The starting design was a nanobody directed against a DUF559 domain-containing protein.

Target sequence: MPVYIPSRYLGSLNIESKAKVPTKTQSDIKKAHAKLQARIQRNLIGLPPYEQEYLFHPSRKWRMDYAWPDSKLALEVHGGHHTKGRHTRGLGFANDREKMNEAQLLGWIVIEVTTDNIPQMRGWIEHALDIRNGDQ

Starting nanobody: QVQLVESGGGLVQPGGSLRLSCAASRSINSFASVGWYRQAPGKERESVASHRYGESIKYADSVKGRFTISRDNAKNTVYLQMNSLKPEDTAVYYCTTKRWRSKELSWGQGTQVTVSS

Predicted starting complex, target first:
């Protein structure tokens, strides 16, 4: 009787043969993240001074990418492979929901952007600052 | 609906000094700019000092080197230090702020400064 090779086994071999390039994927992710942060910071020029990686919570180690603490305003940047990994896992997704809920309960406005809506970011931040100075 | 309340005005002799204060009902870190205007009798309001985030402080030529605008963010207060006062500095002084998404200024009620012998 000839040996039968299951189709699942062929799929495994195909996957294994494509996954051989090591370590440079992590370097590429870091470079892409740095480019994104630089793009964000160019779009923040002329706004009030901000802090980066801001610890906003009294007991959890959650950080906002950018914060204006006197205004309780934060900017969260979603992009790159690192952020996608968190979105596709249940624990990471749930933790991010808890972080945002707790920020809201502490009185924070959190502006969230992806690479696709960075052009709108400035307007959203300016609007949030105007809310803090009495606009409705 | 920000409220701005000026204080520190009064009568002073030429060469004297005054410090004006402006208490804001909102965090002054949230405004695009803060400033001071003045209006002398029979004249139009004129800008005295202003500071927009990301830009240098601007002063009217007539007050450069004598007046200094500053902020105290912890106290939500804007100051105008006025030194070497002259009779032509006699005016009502108004604190102003500007929002990010509007061209209009918010105004205080004003405080009188009188420089006279």
């Amino acid at each position: 009787m000839p040996v039968y090779i299951p189709s699942r086994y062929l799929g495994s071999l195909n996957i294994e043969s494509k996954a051989k390039v090591p370590t440079k994927t992590q370097s590429d992710i870091k470079k892409a993240h740095a480019k994104l942060q630089a793009r964000i910071q160019r779009n923040l020029i002329g706004l009030p001074p901000y802090e980066q990686e801001y610890l906003f919570h009294p007991s959890r180690k959650w950080r906002m990418d950018y914060a204006w603490p006197d205004s309780k305003l934060a900017l969260e940047v979603h992009g790159g492979h690192h952020t996608k990994g968190r979105h596709t896992r249940g624990l990471g997704f749930a933790n991010d929901r808890e972080k945002m809920n707790e920020a809201q309960l502490l009185g924070w406005i959190v502006i969230e952007v992806t690479t696709d809506n960075i052009p709108q970011m400035r307007g959203w931040i300016e609007h949030a600052l105007d809310i803090r100075n009495g606009d409705q | 609906q920000v409220q701005l309340v000026e204080s520190g005005g009064g009568l002073v002799q030429p060469g004297g000094s005054l410090r004006l204060s402006c208490a804001a009902s909102r965090s002054i870190n949230s405004f695009a700019s803060v400033g001071w205007y003045r209006q002398a009798p029979g004249k139009e309001r004129e800008s005295v000092a202003s500071h927009r985030y990301g830009e240098s402080i601007k002063y009217a030529d007539s007050v450069k080197g004598r007046f200094t605008i500053s902020r105290d963010n912890a106290k939500n207060t804007v100051y105008l230090q006025m030194n070497s006062l002259k009779p032509e500095d006699t005016a009502v002084y108004y604190c102003t702020t500007k929002r990010w998404r509007s061209k209009e200024l918010s105004w205080g009620q004003g405080t009188q400064v009188t420089v006279s012998s």

Residues are numbered sequentially along each chain, without an antibody numbering scheme. All structures and outcomes described here were computed, and none was tested experimentally.

The nanobody sat against the target's C-terminal helix and two neighbouring patches. In CDR1, Arg26, Ser30 and Phe31 gathered around target Asn133, while Asn29 and Ser30 hydrogen-bonded to target Asp70 and Ser71, respectively. Tyr53 of CDR2 rested on the target's loop at Pro48 and Pro49. In CDR3, Trp100 bridged that loop and the helix, Arg101 lay along the helix, and Arg99 formed a salt bridge with target Asp135.

## Round 1: S30T and R99G

Together, S30T in CDR1 and R99G in CDR3 gave a predicted gain, making this the working design. Thr30 stayed against target Arg132 and Asn133 but lost serine's hydrogen bond to Ser71, and Gly99 gave up the Asp135 salt bridge. Binder Arg26 gained a hydrogen bond to the target's Arg132 backbone. The loops may have settled more favourably, although neither mutation could be credited alone.

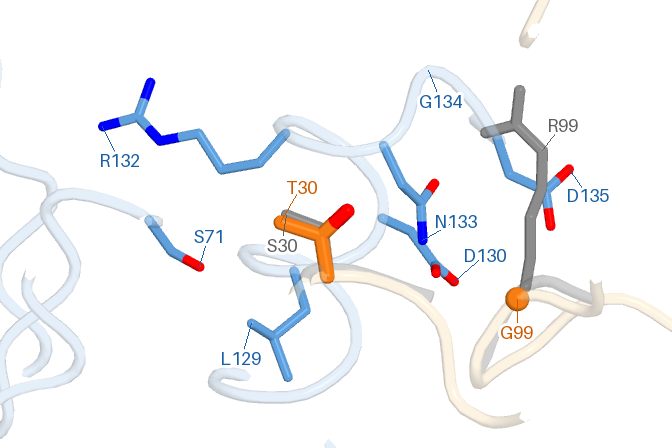
S30T and R99G near target Ser71, Asn133 and Asp135, with old side chains gray, new ones orange and target residues blue. Throughout, dashed lines are the polar contacts of just the one model drawn; a bond that most other predictions lack is treated as absent in the text.

## Round 2: G54H and G99V

G54H in CDR2 with G99V in CDR3 produced a large predicted loss. The glycines had only grazed the target, the first at Gly46 and the second at Asp130, Asn133 and Asp135. The variant could not be placed reliably, perhaps because a loop depended on glycine's backbone freedom.

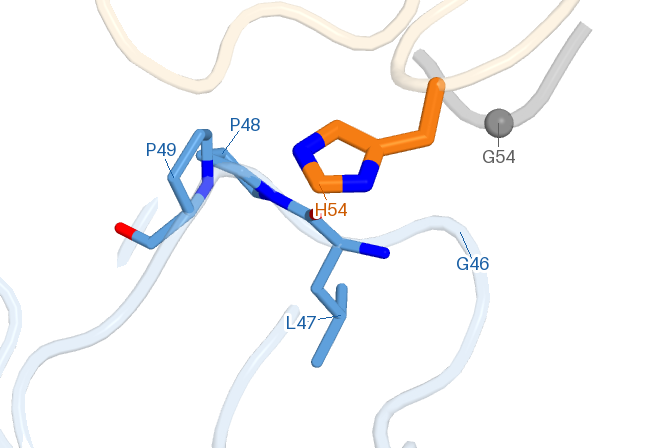
G54H overlaid on the earlier pose, beside target Gly46 to Pro49.

## Round 3: Y53F and W100N

A large predicted loss followed Y53F and W100N. Phe53 still met target Pro48 and Pro49. Asn100 added a hydrogen bond to target Asp130 but no longer lay against that residue or Leu47, and binder Arg101 lost its salt bridge to Asp130. New CDR1 contacts with target Asp70 apparently could not make up for removing the broad indole ring.

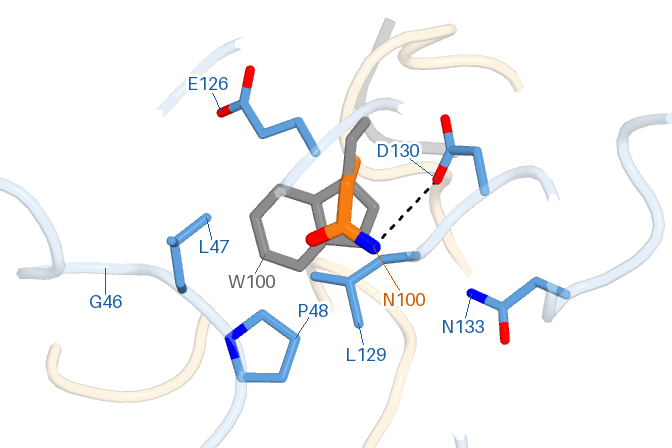
W100N among target Leu47, Pro48, Glu126, Leu129 and Asp130.

## Round 4: R26P and S102D

Combining R26P in CDR1 with S102D in CDR3 led to a large predicted loss. Pro26 still touched target Asn133 but could not donate arginine's hydrogen bond to the Arg132 backbone. Where Ser102 had made little contact, aspartate put a negative charge near target Asp130 and Asp135. Either change could have outweighed a new salt bridge from binder Arg101 to Asp135.

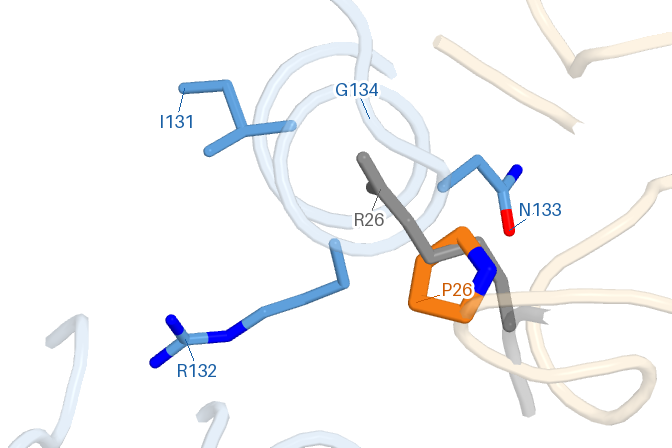
R26P beside target Arg132 and Asn133.

## Round 5: T30E and S102R

T30E and S102R brought a large predicted loss, with no dependable binding arrangement. Thr30 had fitted against target Arg132 and Asn133, where a longer, charged side chain may have been hard to accommodate. Arg102 might have complemented the nearby target aspartates, but its own effect could not be separated.

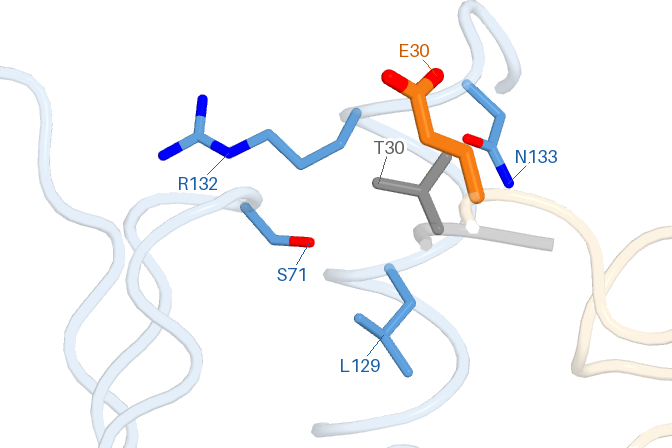
T30E near target Ser71, Leu129, Arg132 and Asn133.

## Round 6: S27M and A32S

The CDR1 pair S27M and A32S yielded a predicted gain and was carried forward. Ser27 had scarcely reached target Asp70, whereas the longer, flexible methionine lay against it. Position 32 had no consistent target contact before or after. The added packing was a plausible explanation, though Ser32 could have helped indirectly.

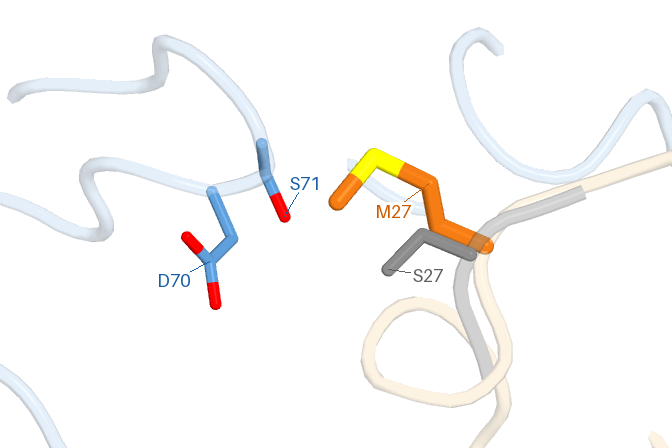
S27M beside target Asp70 and Ser71.

## Round 7: R26I and Y53W

With R26I and Y53W came a predicted loss. Ile26 remained against target Asn133 but, like proline, lacked the hydrogen bond to the Arg132 backbone. Trp53 extended tyrosine's contact with the target prolines to Leu47. The larger ring either did not help or was outweighed by the missing bond.

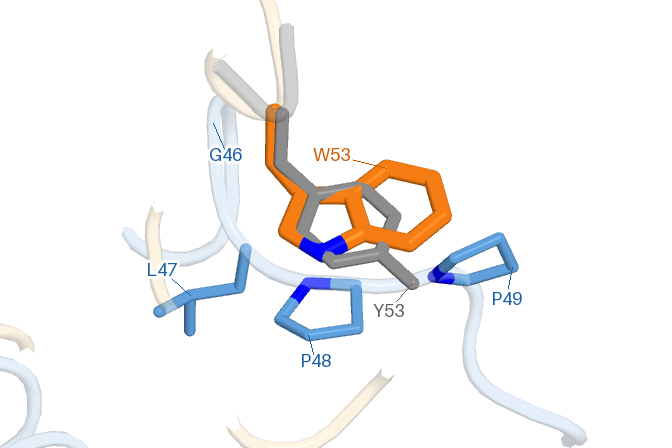
Y53W against target Leu47, Pro48 and Pro49.

## Round 8: S56G

The single CDR2 mutation S56G gave a predicted gain and joined the working design. Neither serine nor glycine made lasting contact with the target, so the contacts did not explain the result. Glycine may have eased the turn of the loop.

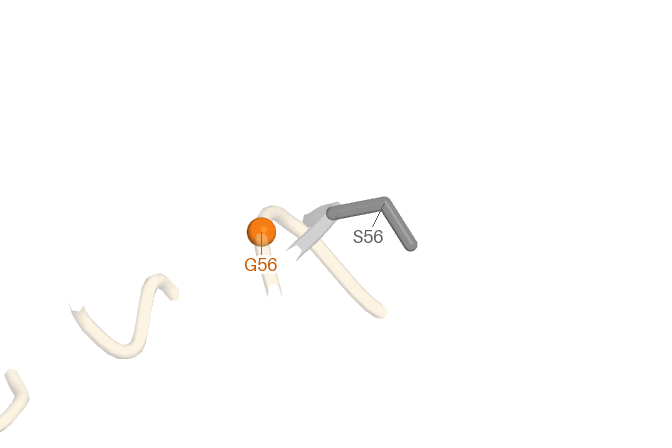
S56G, with no target residue close enough to be drawn.

## Round 9: F31W and Y53L

F31W and Y53L together incurred a large predicted loss. Phe31 had rested on target Asn133, and Tyr53 by now covered Leu47, Pro48 and Pro49. No trustworthy complex emerged. Tryptophan may have been too bulky, or leucine a poor substitute for a flat ring against prolines.

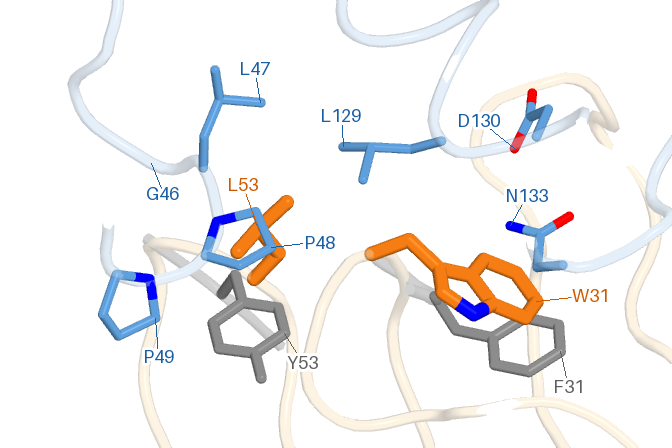
Y53L and F31W overlaid on the earlier pose, near target Pro48, Pro49 and Asn133.

## Round 10: T30D and G54L

The outcome of T30D with G54L was a large predicted loss, and the variant's position on the target was uncertain. Aspartate introduced charge where threonine had met target Arg132 and Asn133, while leucine added bulk near target Gly46. Both echoed earlier substitutions, suggesting that these sites may prefer small, neutral residues.

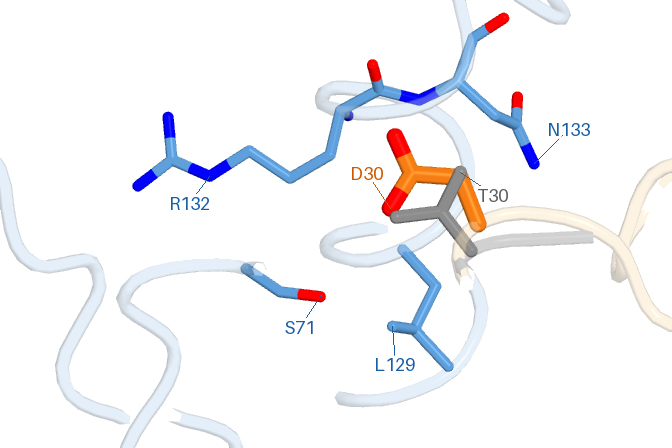
T30D overlaid on the earlier pose, near target Ser71, Arg132 and Asn133.

## Round 11: W100N

On its own, W100N caused a large predicted loss. Asparagine retained most of tryptophan's neighbours and added a hydrogen bond to target Asp130, but stopped packing against it. In CDR1, Arg26 lost its bond to target Arg132, and Thr30 traded its packing on the helix for a hydrogen bond to Asn133. The indole therefore seemed to brace the wider interface in a way that extra polar bonds could not.

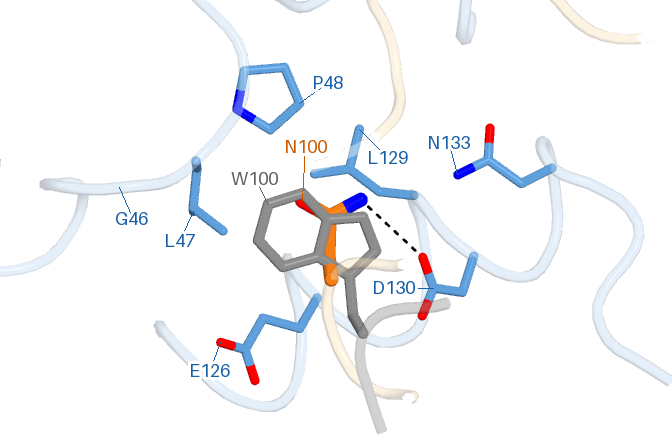
W100N between target Leu47 and Pro48 and the helix residues Glu126, Leu129 and Asp130.

## Round 12: N29Y and R101N

N29Y and R101N resulted in a large predicted loss. Tyr29 replaced asparagine's hydrogen bond to target Asp70 with packing and bonds to the backbone of Asp70 and Ser71. Arg101 had reached target Glu126, His127 and the Asp135 backbone, and formed a salt bridge with Asp130. Asn101 kept only hydrogen bonds to Asp130, so reduced reach and charge were the likelier cause.

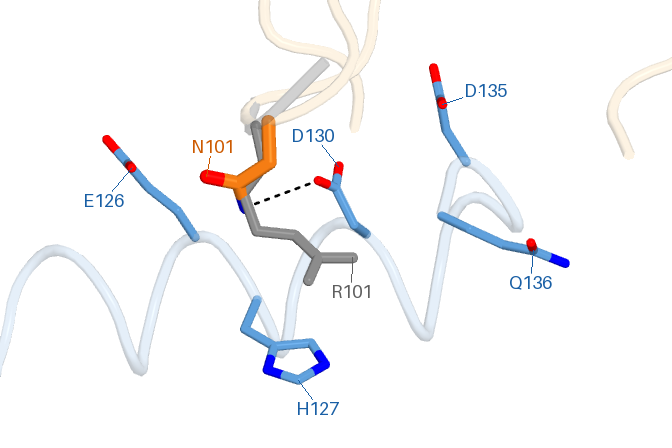
R101N near target Glu126, His127, Asp130 and Asp135.

## Round 13: G99H and R101H

Introducing G99H and R101H gave a large predicted loss, leaving no credible placement. Histidine is shorter than arginine and mostly neutral, so it probably could not sustain the salt bridge to target Asp130. Replacing Gly99, which had only brushed the target, may also have altered CDR3's shape.

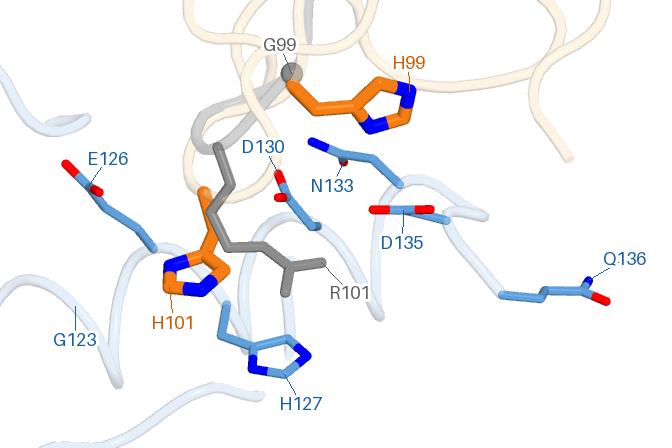
R101H and G99H near target His127, Asp130, Asn133 and Asp135.

## Round 14: T30Q and F31Y

For T30Q with F31Y, the result was a large predicted loss without a reliable complex. Both original residues had lain against target Asn133. Glutamine is uncharged, so length could have been a problem at position 30, although the hydroxyl added at position 31 might equally have been responsible.

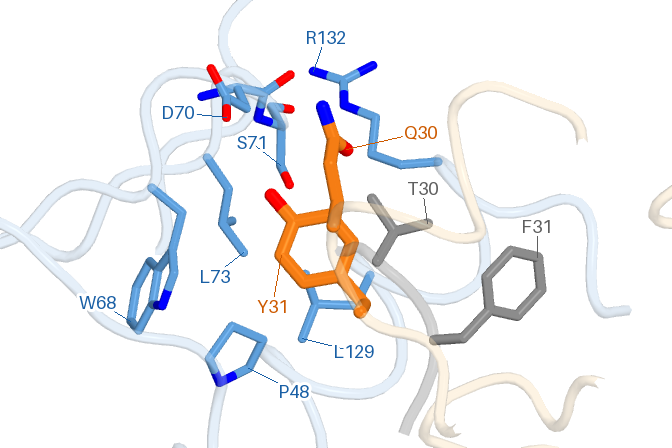
T30Q and F31Y overlaid on the earlier pose, near target Asp70, Ser71, Leu129 and Arg132.

## Round 15: N29H and R101T

N29H and R101T registered a large predicted loss. His29 lay against target Asp70 and hydrogen-bonded to Ser71 instead. Thr101, like asparagine before it, held only Asp130 on the target and formed no salt bridge. Binder Arg26 and Met27 also lost their respective contacts with target Arg132 and Asp70, suggesting a broader loosening.

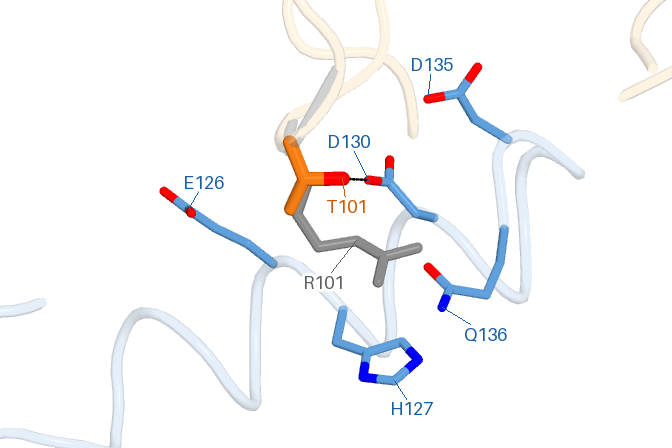
R101T near target Glu126, His127, Asp130 and Asp135.

## Round 16: R26H and N29R

Pairing R26H with N29R ended in a predicted loss. His26 touched target Asn133 and Gly134 but missed the bond to the Arg132 backbone. Arg29 exchanged asparagine's hydrogen bond for a salt bridge with target Asp70, and binder Gln1 and Arg101 gained polar contacts with the target's tail. These additions apparently did not compensate for the original bonds.

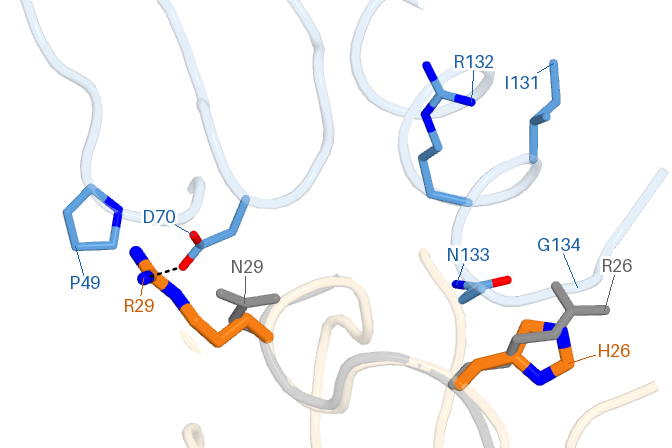
R26H and N29R near target Asp70, Arg132, Asn133 and Gly134.

## The final design and the target's preferences

The best design was the one from round 8, carrying S27M, S30T, A32S, S56G and R99G. It showed a large predicted gain over the start, and its interface was modelled with confidence.

Final nanobody: QVQLVESGGGLVQPGGSLRLSCAASRMINTFSSVGWYRQAPGKERESVASHRYGEGIKYADSVKGRFTISRDNAKNTVYLQMNSLKPEDTAVYYCTTKGWRSKELSWGQGTQVTVSS

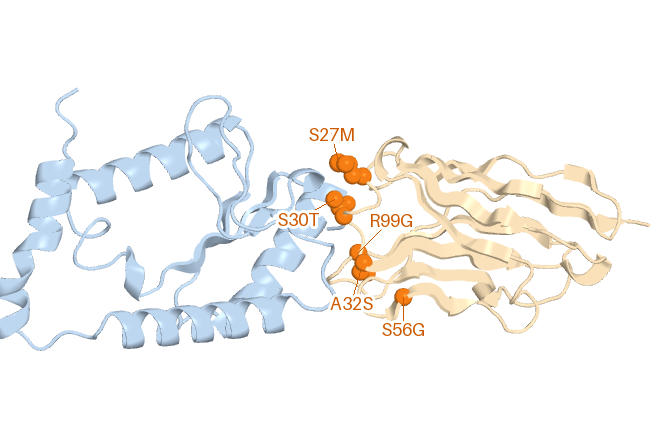
The final complex, with the target pale blue, the binder pale orange and side chains that differ from the start as orange spheres.

The predictions favoured a large aromatic residue at binder position 100, spanning the target's Leu47–Pro48 loop and C-terminal helix, and a long, positive side chain at 101 to engage target Asp130 and its neighbours. In CDR1 they favoured Arg26 for its bond to the target's Arg132 backbone, Met27 and Asn29 against Asp70, and a small, neutral Thr30 with Phe31 against Asn133. In CDR2, Tyr53 suited the target's prolines. Glycine was preferred at binder positions 54, 56 and 99.

The predictions disfavoured shortening Trp100 or Arg101, placing long or acidic residues at 30, adding bulk at 54, and bringing negative charge near target Asp130 and Asp135. New hydrogen bonds or salt bridges did not by themselves secure a predicted gain. Only W100N and S56G were examined alone, so the other preferences remained inferences from paired mutations.